# Fitting a helical minibinder to a Pseudomonas NusG-like protein

The target is a NusG-like N-terminal domain-containing protein from Pseudomonas, possibly just one domain of it: MKNWRVLMHNSAVHQSLITLIEQLDVEVYSPESTTYRKRPDRPSSVETKVRLFPGYLLLRFDPQVTHTTTITALNGAHGFVQFGGSSCEFGGRACVVQDATVEQLKAAALVRSNRQLDCIEFRNLPTELEKTLRLIIDMKSDAARRAAFLALLAQDAALERVVRRHGTLCYSRVRAA

The starting design is a 71-residue minibinder: MSKDMIEAIKKFFIMQQDAIKQLIFLIKKYEKGEPDEDGAMVTAQDIELLIEVFAILFNNLLKAIEEDLKQ

Structure prediction before any mutation:
Amino acid sequence: MKNWRVLMHNSAVHQSLITLIEQLDVEVYSPESTTYRKRPDRPSSVETKVRLFPGYLLLRFDPQVTHTTTITALNGAHGFVQFGGSSCEFGGRACVVQDATVEQLKAAALVRSNRQLDCIEFRNLPTELEKTLRLIIDMKSDAARRAAFLALLAQDAALERVVRRHGTLCYSRVRAA
Amino acid sequence: MSKDMIEAIKKFFIMQQDAIKQLIFLIKKYEKGEPDEDGAMVTAQDIELLIEVFAILFNNLLKAIEEDLKQ
């Protein structure tokens, strides 16, 4: 079964690493947003794409088809995010991101990239996941965005058994708008 | 309180350790006026938004506990 995981990597080899990973039948998502900059020598604003979480890639694959060590052996790959690694009460559990969380992240990043459409797209009440992702995306510090994203993913992992599935509900409400 | 909820509470705090360490690191960068690894300055708004995210996450934990107690 394919699921999403978070790969830590050397940012300097971002594009070459994506190319190598895609050759392994692995879906890659690099979250990006668009910022508007007014340039003195241009009549209109220039859009600049920036990575939301530099050093992290979201990979969707089946670990029984593509073993994680095959991916981590690639040049520039540093390992997959795990929770509880150093304290190990939970055995360094792999961070598995729900499909709906990734879809909500993609939707939130698109809204950020197209600021004028933000107020047109949503007519439903925002979910706690959508609100959290919007707060994360609005941070200007890369380190702050990474910390907040890891906090969100850690909560999803800890509450998986006892709380509603955020991603499925949030995805449905966002898409229905 | 259910056994699953007690384990979820433990997991929540243990799994947040790296994020909390990063929050402390960012506060220190802000205090010292030092840039992050990308050369960007940590702003007061960044810290405020990160704390607001944590507040939402703790509130979600409280709501989960409340629902568990209702059975």

The site is mostly helical. Its center is a stretch rich in alanine, including target A147, A148, A151 and A154, with L135, M139 and Q155 nearby. Around it lie a loop carrying F83 and charged residues such as R93, E128 and R161. The binder covers this surface with two helices joined by a loop. Below, residues numbered up to 71 are the binder's, and higher numbers are the target's.

All the structures and effects on binding here are computed predictions, with no laboratory measurement behind them. Each step edits the running best, initially the starting design, and is compared with it.

## Around target A151 and L135

Step 1 is A19P, in helix 1, where the alanine rests against target A151. Computed binding is about unchanged, and the starting design stays. The binder adopts a different pose, with the proline against target Q155, so the tie says little about how proline suits the original spot.

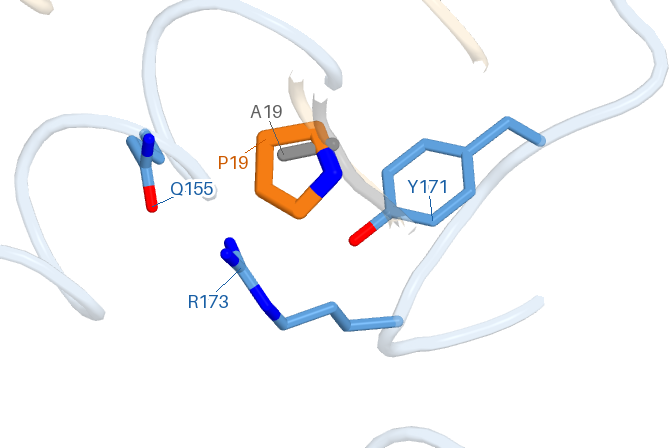
A19P near target Q155, Y171 and R173, with the old binder laid onto the new pose, the old side chain gray, the new one orange and target residues blue. These views use one predicted model apiece and draw its polar contacts as dashes; a bond that most other predictions lack is treated as absent in the text.

Step 2, L57D, replaces a helix 2 leucine that contacts target A151, L152 and Q155 and makes a backbone hydrogen bond to Q155. The variant comes out behind in the prediction and is dropped. It has no reliable placement on the target. A likely reason is the cost of partly burying a charge with no positive partner.

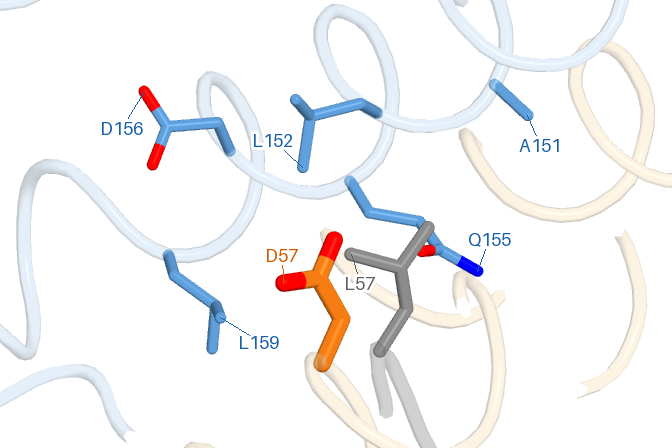
L57D beside target A151, L152, Q155, D156 and L159.

Step 3 is Q16M. This helix 1 glutamine lies on target A151 and hydrogen-bonds to its backbone. Computed binding goes up sharply, making this the running best. Methionine keeps the A151 contact without the hydrogen bond, while binder V53 loses touch with target A148. A flexible nonpolar chain probably suits this alanine surface better than an amide, which must shed water to sit there.

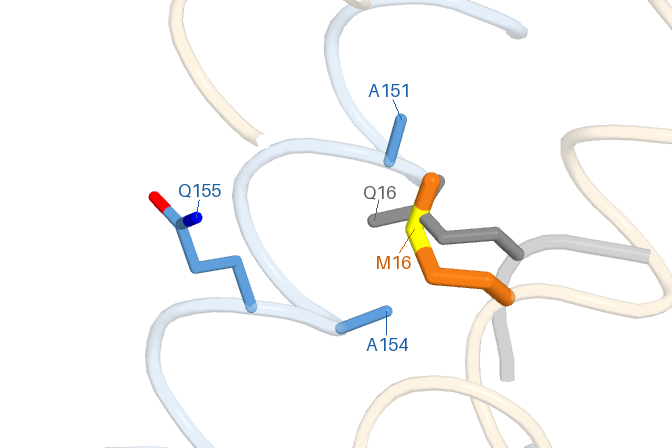
Q16M with target A151, A154 and Q155.

In step 4, V53S changes a helix 2 valine seated against target T132 and L135. The edit is predicted to destabilize the complex severely, so valine stays. The binder's position becomes uncertain, plausibly because a hydroxyl is a poor match for this largely nonpolar patch.

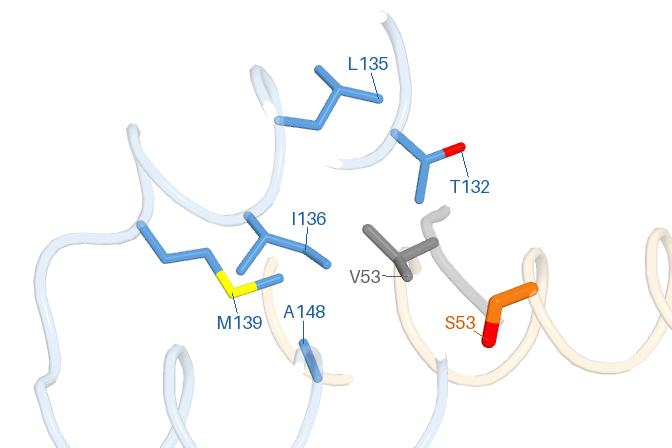
V53S among target T132, L135, I136, M139 and A148.

## The connecting loop and helix 1

Step 5, E37D, shortens a loop glutamate that only grazes target R146. It comes out ahead in the prediction and is carried forward. The aspartate has no consistent target contact, but a salt bridge appears elsewhere, between binder K63 and target E128. The effect may be indirect, since the local contacts do not explain it.

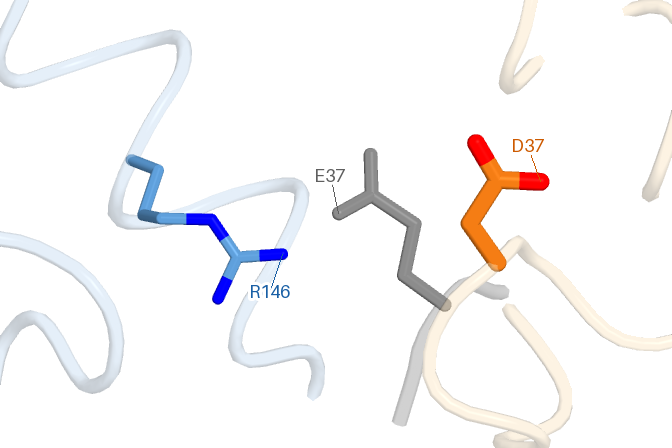
E37D and target R146.

Step 6 is M15I, at a helix 1 methionine that reaches target F83, A154, A157 and A158. Computed binding goes down, and the edit is discarded. Isoleucine holds F83 and A154 but misses A157 and A158, although binder E67 now meets target H166. The shorter, branched chain seems unable to span the whole patch.

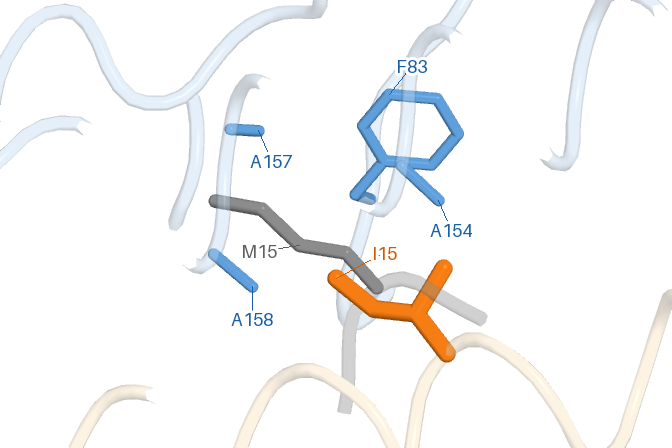
M15I against target F83, A154, A157 and A158.

Step 7, A8V, enlarges a helix 1 alanine that sits against target V162 in the running best. The variant falls far behind in the prediction and is set aside. No dependable pose emerges. The helices may approach too closely here for extra methyl groups, and valine is also less favorable than alanine in a helix.

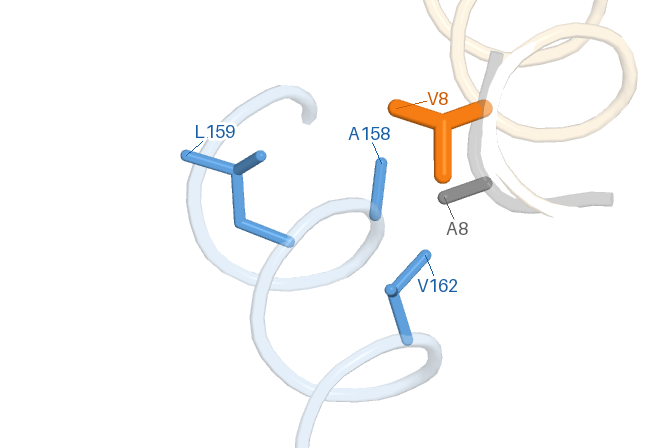
A8V near target A158, L159 and V162.

## Helix 2 and the loop before it

Step 8 is L50K. The leucine, in helix 2, nestles among target M139, A144, A147 and A148. Computed binding drops steeply, and leucine is retained. The model cannot place this variant with confidence, probably because lysine brings a charge into a hydrophobic hollow with nothing to compensate it.

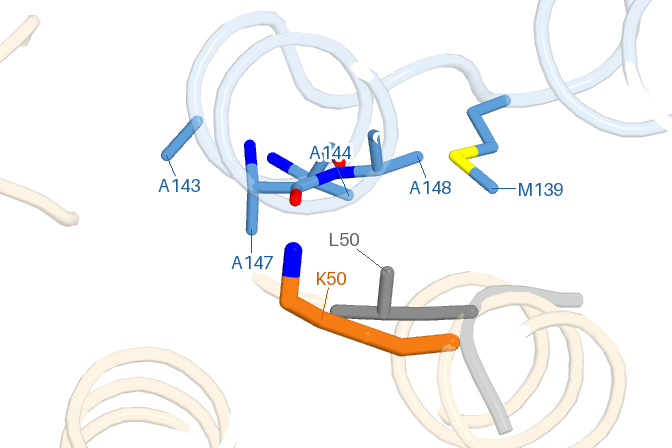
L50K, laid onto the earlier design's pose, with target M139, A143, A144, A147 and A148.

Step 9, L57T, returns to the leucine on target A151, L152 and Q155. The edit is predicted to stabilize the complex and joins the running best. Threonine rests on Q155, and binder K10 picks up target F90. Taken with L57D, this suggests that a small, neutral, partly polar side chain suits the neighborhood of Q155, whereas a negative charge does not.

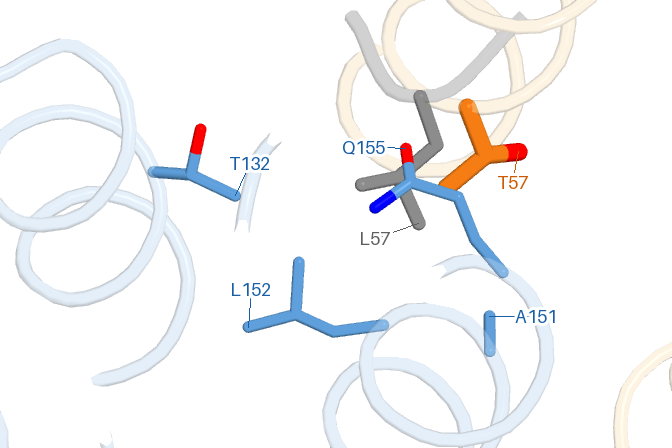
L57T beside target T132, A151, L152 and Q155.

In step 10, L50I swaps the leucine among target M139, A144, A147 and A148 for its isomer. It comes out far behind in the prediction and is not kept. Isoleucine loses A144, and binder L49 loses target D138. New contacts from binder D4, D36 and D38 to target R165, S141 and D142, respectively, do not make up the difference. The hollow apparently selects for shape as well as hydrophobicity.

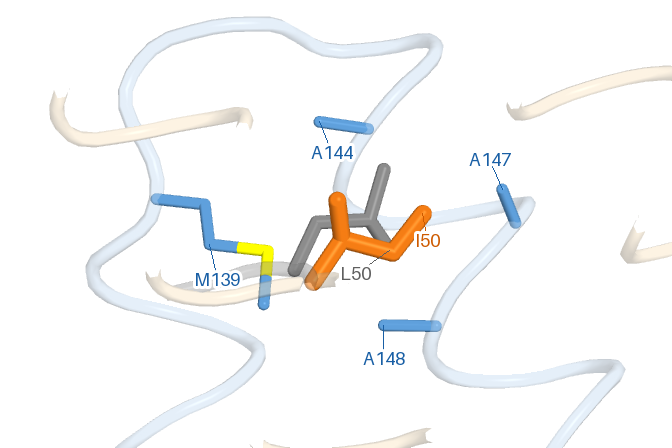
L50I among target M139, A144, A147 and A148.

Step 11 is D36L, at a loop aspartate in only faint contact with target S141 and A143. Computed binding goes down a long way, so aspartate remains. The variant has no trustworthy pose, and such light contacts hardly explain the loss. Aspartate may help shape the binder's loop, as it often does in turns.

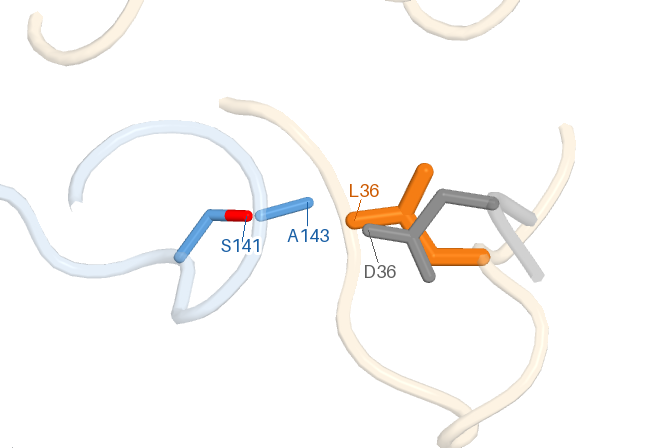
D36L near target S141 and A143.

## Across both helices and out to the rim

Step 12 combines K11D+A19P+E52N. Binder K11 lies on target F90 and A158, close to the like charge of R93. Binder A19 contacts target L150 and A151, and E52 brushes target L135. The combination comes out ahead in the prediction, and all three edits enter the running best.

D11 forms salt bridges with target R93 and R161 while keeping A158. P19 retains the alanine's partners, and N52 settles against L135. Elsewhere, binder D4 pairs with target R165 and D18 engages target F83 and the G84 backbone, while binder A8 and K10 lose target V162 and F90, respectively. Turning repulsion into attraction at position 11 is an appealing explanation, but the step cannot assign the gain to any one edit.

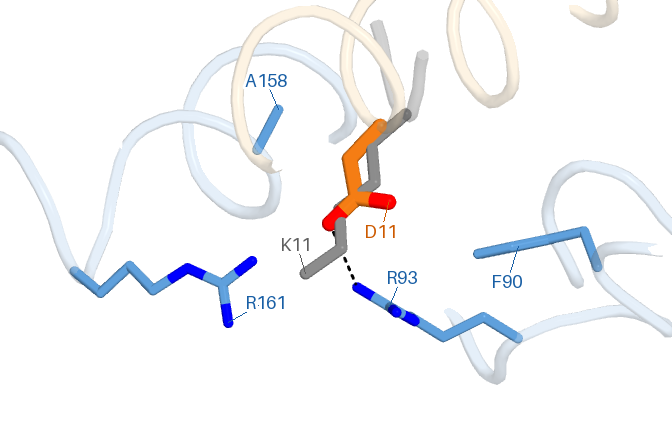
K11D with target F90, R93, A158 and R161.

Step 13 is M5V+D38R+D46Q. Binder M5 touches target V162, and D38 forms a salt bridge with target R146 while lying near the like-charged D142. Binder D46 sits against target K140 and S141, hydrogen-bonding to their backbone. Together the edits are predicted to destabilize the complex greatly, and none is kept. The pose is too uncertain to read. Arginine facing R146, disrupted backbone hydrogen bonds or a shorter reach toward V162 could each contribute.

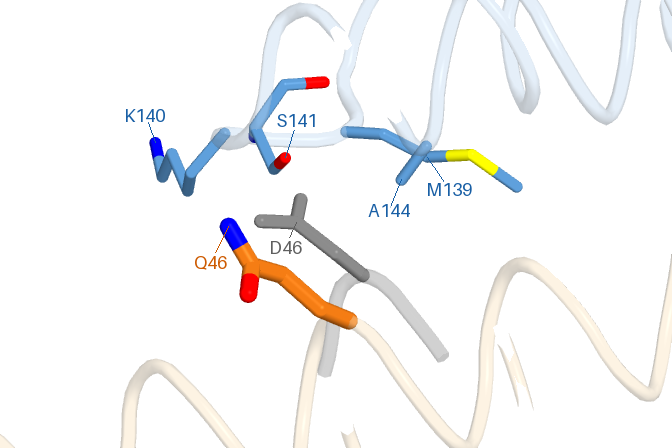
D46Q beside target M139, K140, S141 and A144.

Step 14, V53A, trims the valine that now contacts target T132, L135 and A148. The prediction comes out about level, and the running best keeps valine. Alanine only skims L135, M139 and A148, while binder Q22 gains target A147 and L50 gains target A144. Given the earlier serine result, staying nonpolar seems to matter more here than filling the space.

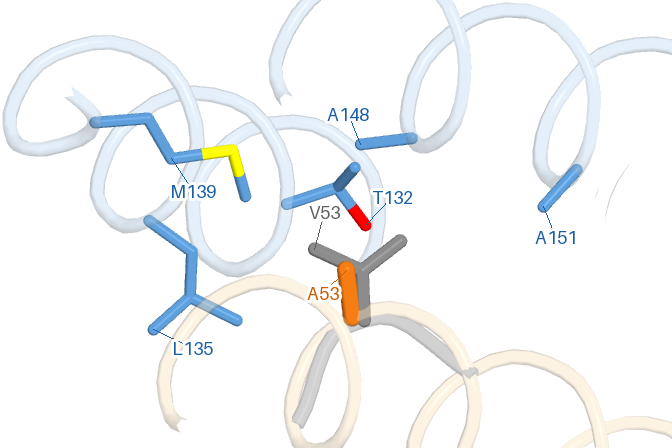
V53A among target T132, L135, M139, A148 and A151.

Step 15 brings M15L+L49F+N60E. Binder M15 lies on target F83, A154 and A157, and L49 on target D138 and M139. Binder N60 contacts target E128 and hydrogen-bonds to Q155. Computed binding goes down heavily, and the set is rejected.

L15 touches F83, R93, A157 and A158 but leaves A154, and binder D18 comes off F83. F49 trades D138 for L135. E60 loses the Q155 hydrogen bond and barely reaches target L159, perhaps repelled by E128. Any of these changes might carry the cost.

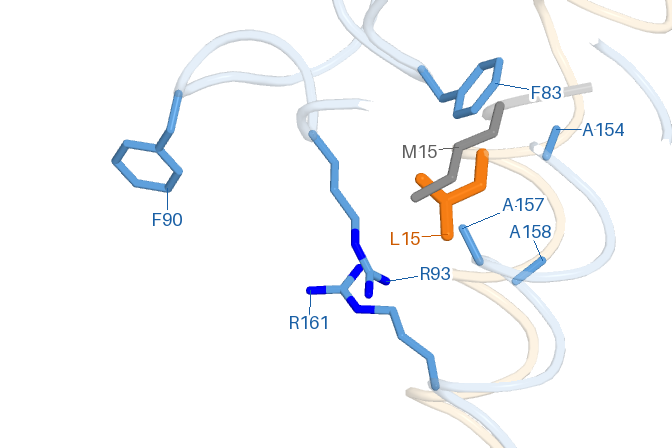
M15L with nearby target residues, including F83, R93, A154, A157 and A158.

Step 16 is I14E, at a helix 1 isoleucine in glancing contact with target G84. Computed binding holds roughly steady, leaving the running best as it is. Glutamate only brushes G84 and R93, and binder M16 adds a contact with target A154. The position is probably too peripheral for an acid to gain much from the arginine.

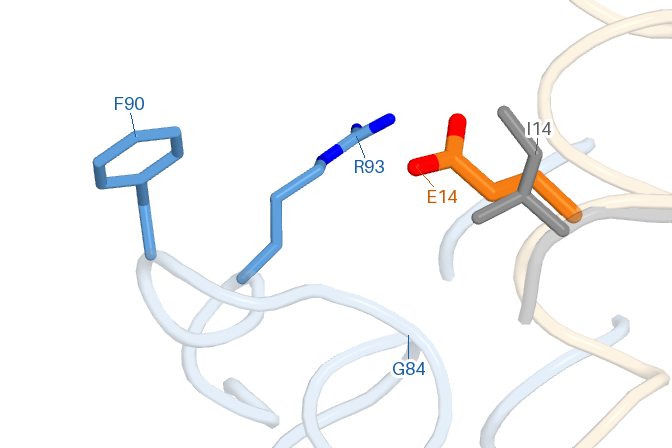
I14E near target G84, F90 and R93.

Step 17, K63I, replaces the helix 2 lysine that forms a salt bridge with target E128. The variant comes out neither clearly ahead nor behind in the prediction, so lysine stays. Binder I63 and N60 both meet target Y171, and A8 regains target V162. Meanwhile binder D4 loses its salt bridge to R165, and Q71 leaves target H166. New packing may roughly offset the lost charge pairs.

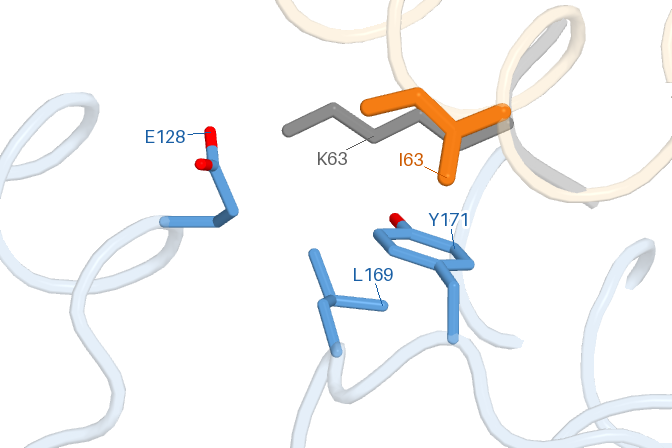
K63I with target E128, L169 and Y171.

## The whole interface

The overall best is the design from step 12. It carries K11D+Q16M+A19P+E37D+E52N+L57T, comes out far ahead of the start in the prediction, and has a confidently modelled interface.

Its sequence is: MSKDMIEAIKDFFIMMQDPIKQLIFLIKKYEKGEPDDDGAMVTAQDIELLINVFAITFNNLLKAIEEDLKQ

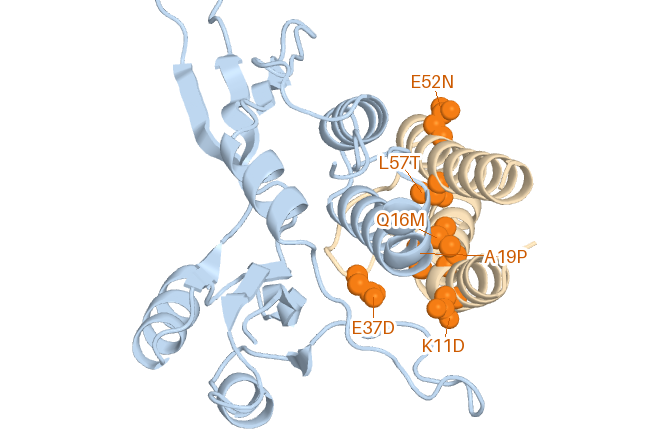
The final complex, with the target pale blue, the binder pale orange and side chains that differ from the start as orange spheres.

The predictions favor a closely fitted nonpolar center. On the binder, that means leucine at 50 against target M139, A147 and A148, methionine at 15 reaching from target F83 to A157, and methionine at 16 on target A151. Position 53 accepts valine or alanine, position 8 prefers alanine to valine, and position 57 does best with threonine among the residues tried.

Around that center, the favored design offers polar partners. Binder D46 hydrogen-bonds to the target backbone at K140 and S141, N60 hydrogen-bonds to target Q155, and D11 and D38 pair with target arginines. These positions change only in combinations, so their individual worth is uncertain. Single edits support aspartate at loop positions 36 and 37 despite little direct contact, while 14 and 63 tolerate the replacements tried.

The predictions argue against lysine at 50, aspartate at 57, serine at 53 and leucine at 36. They also disfavor the β-branched replacements tried at 8, 15 and 50, where a side chain appears to need a matching shape as well as nonpolar chemistry.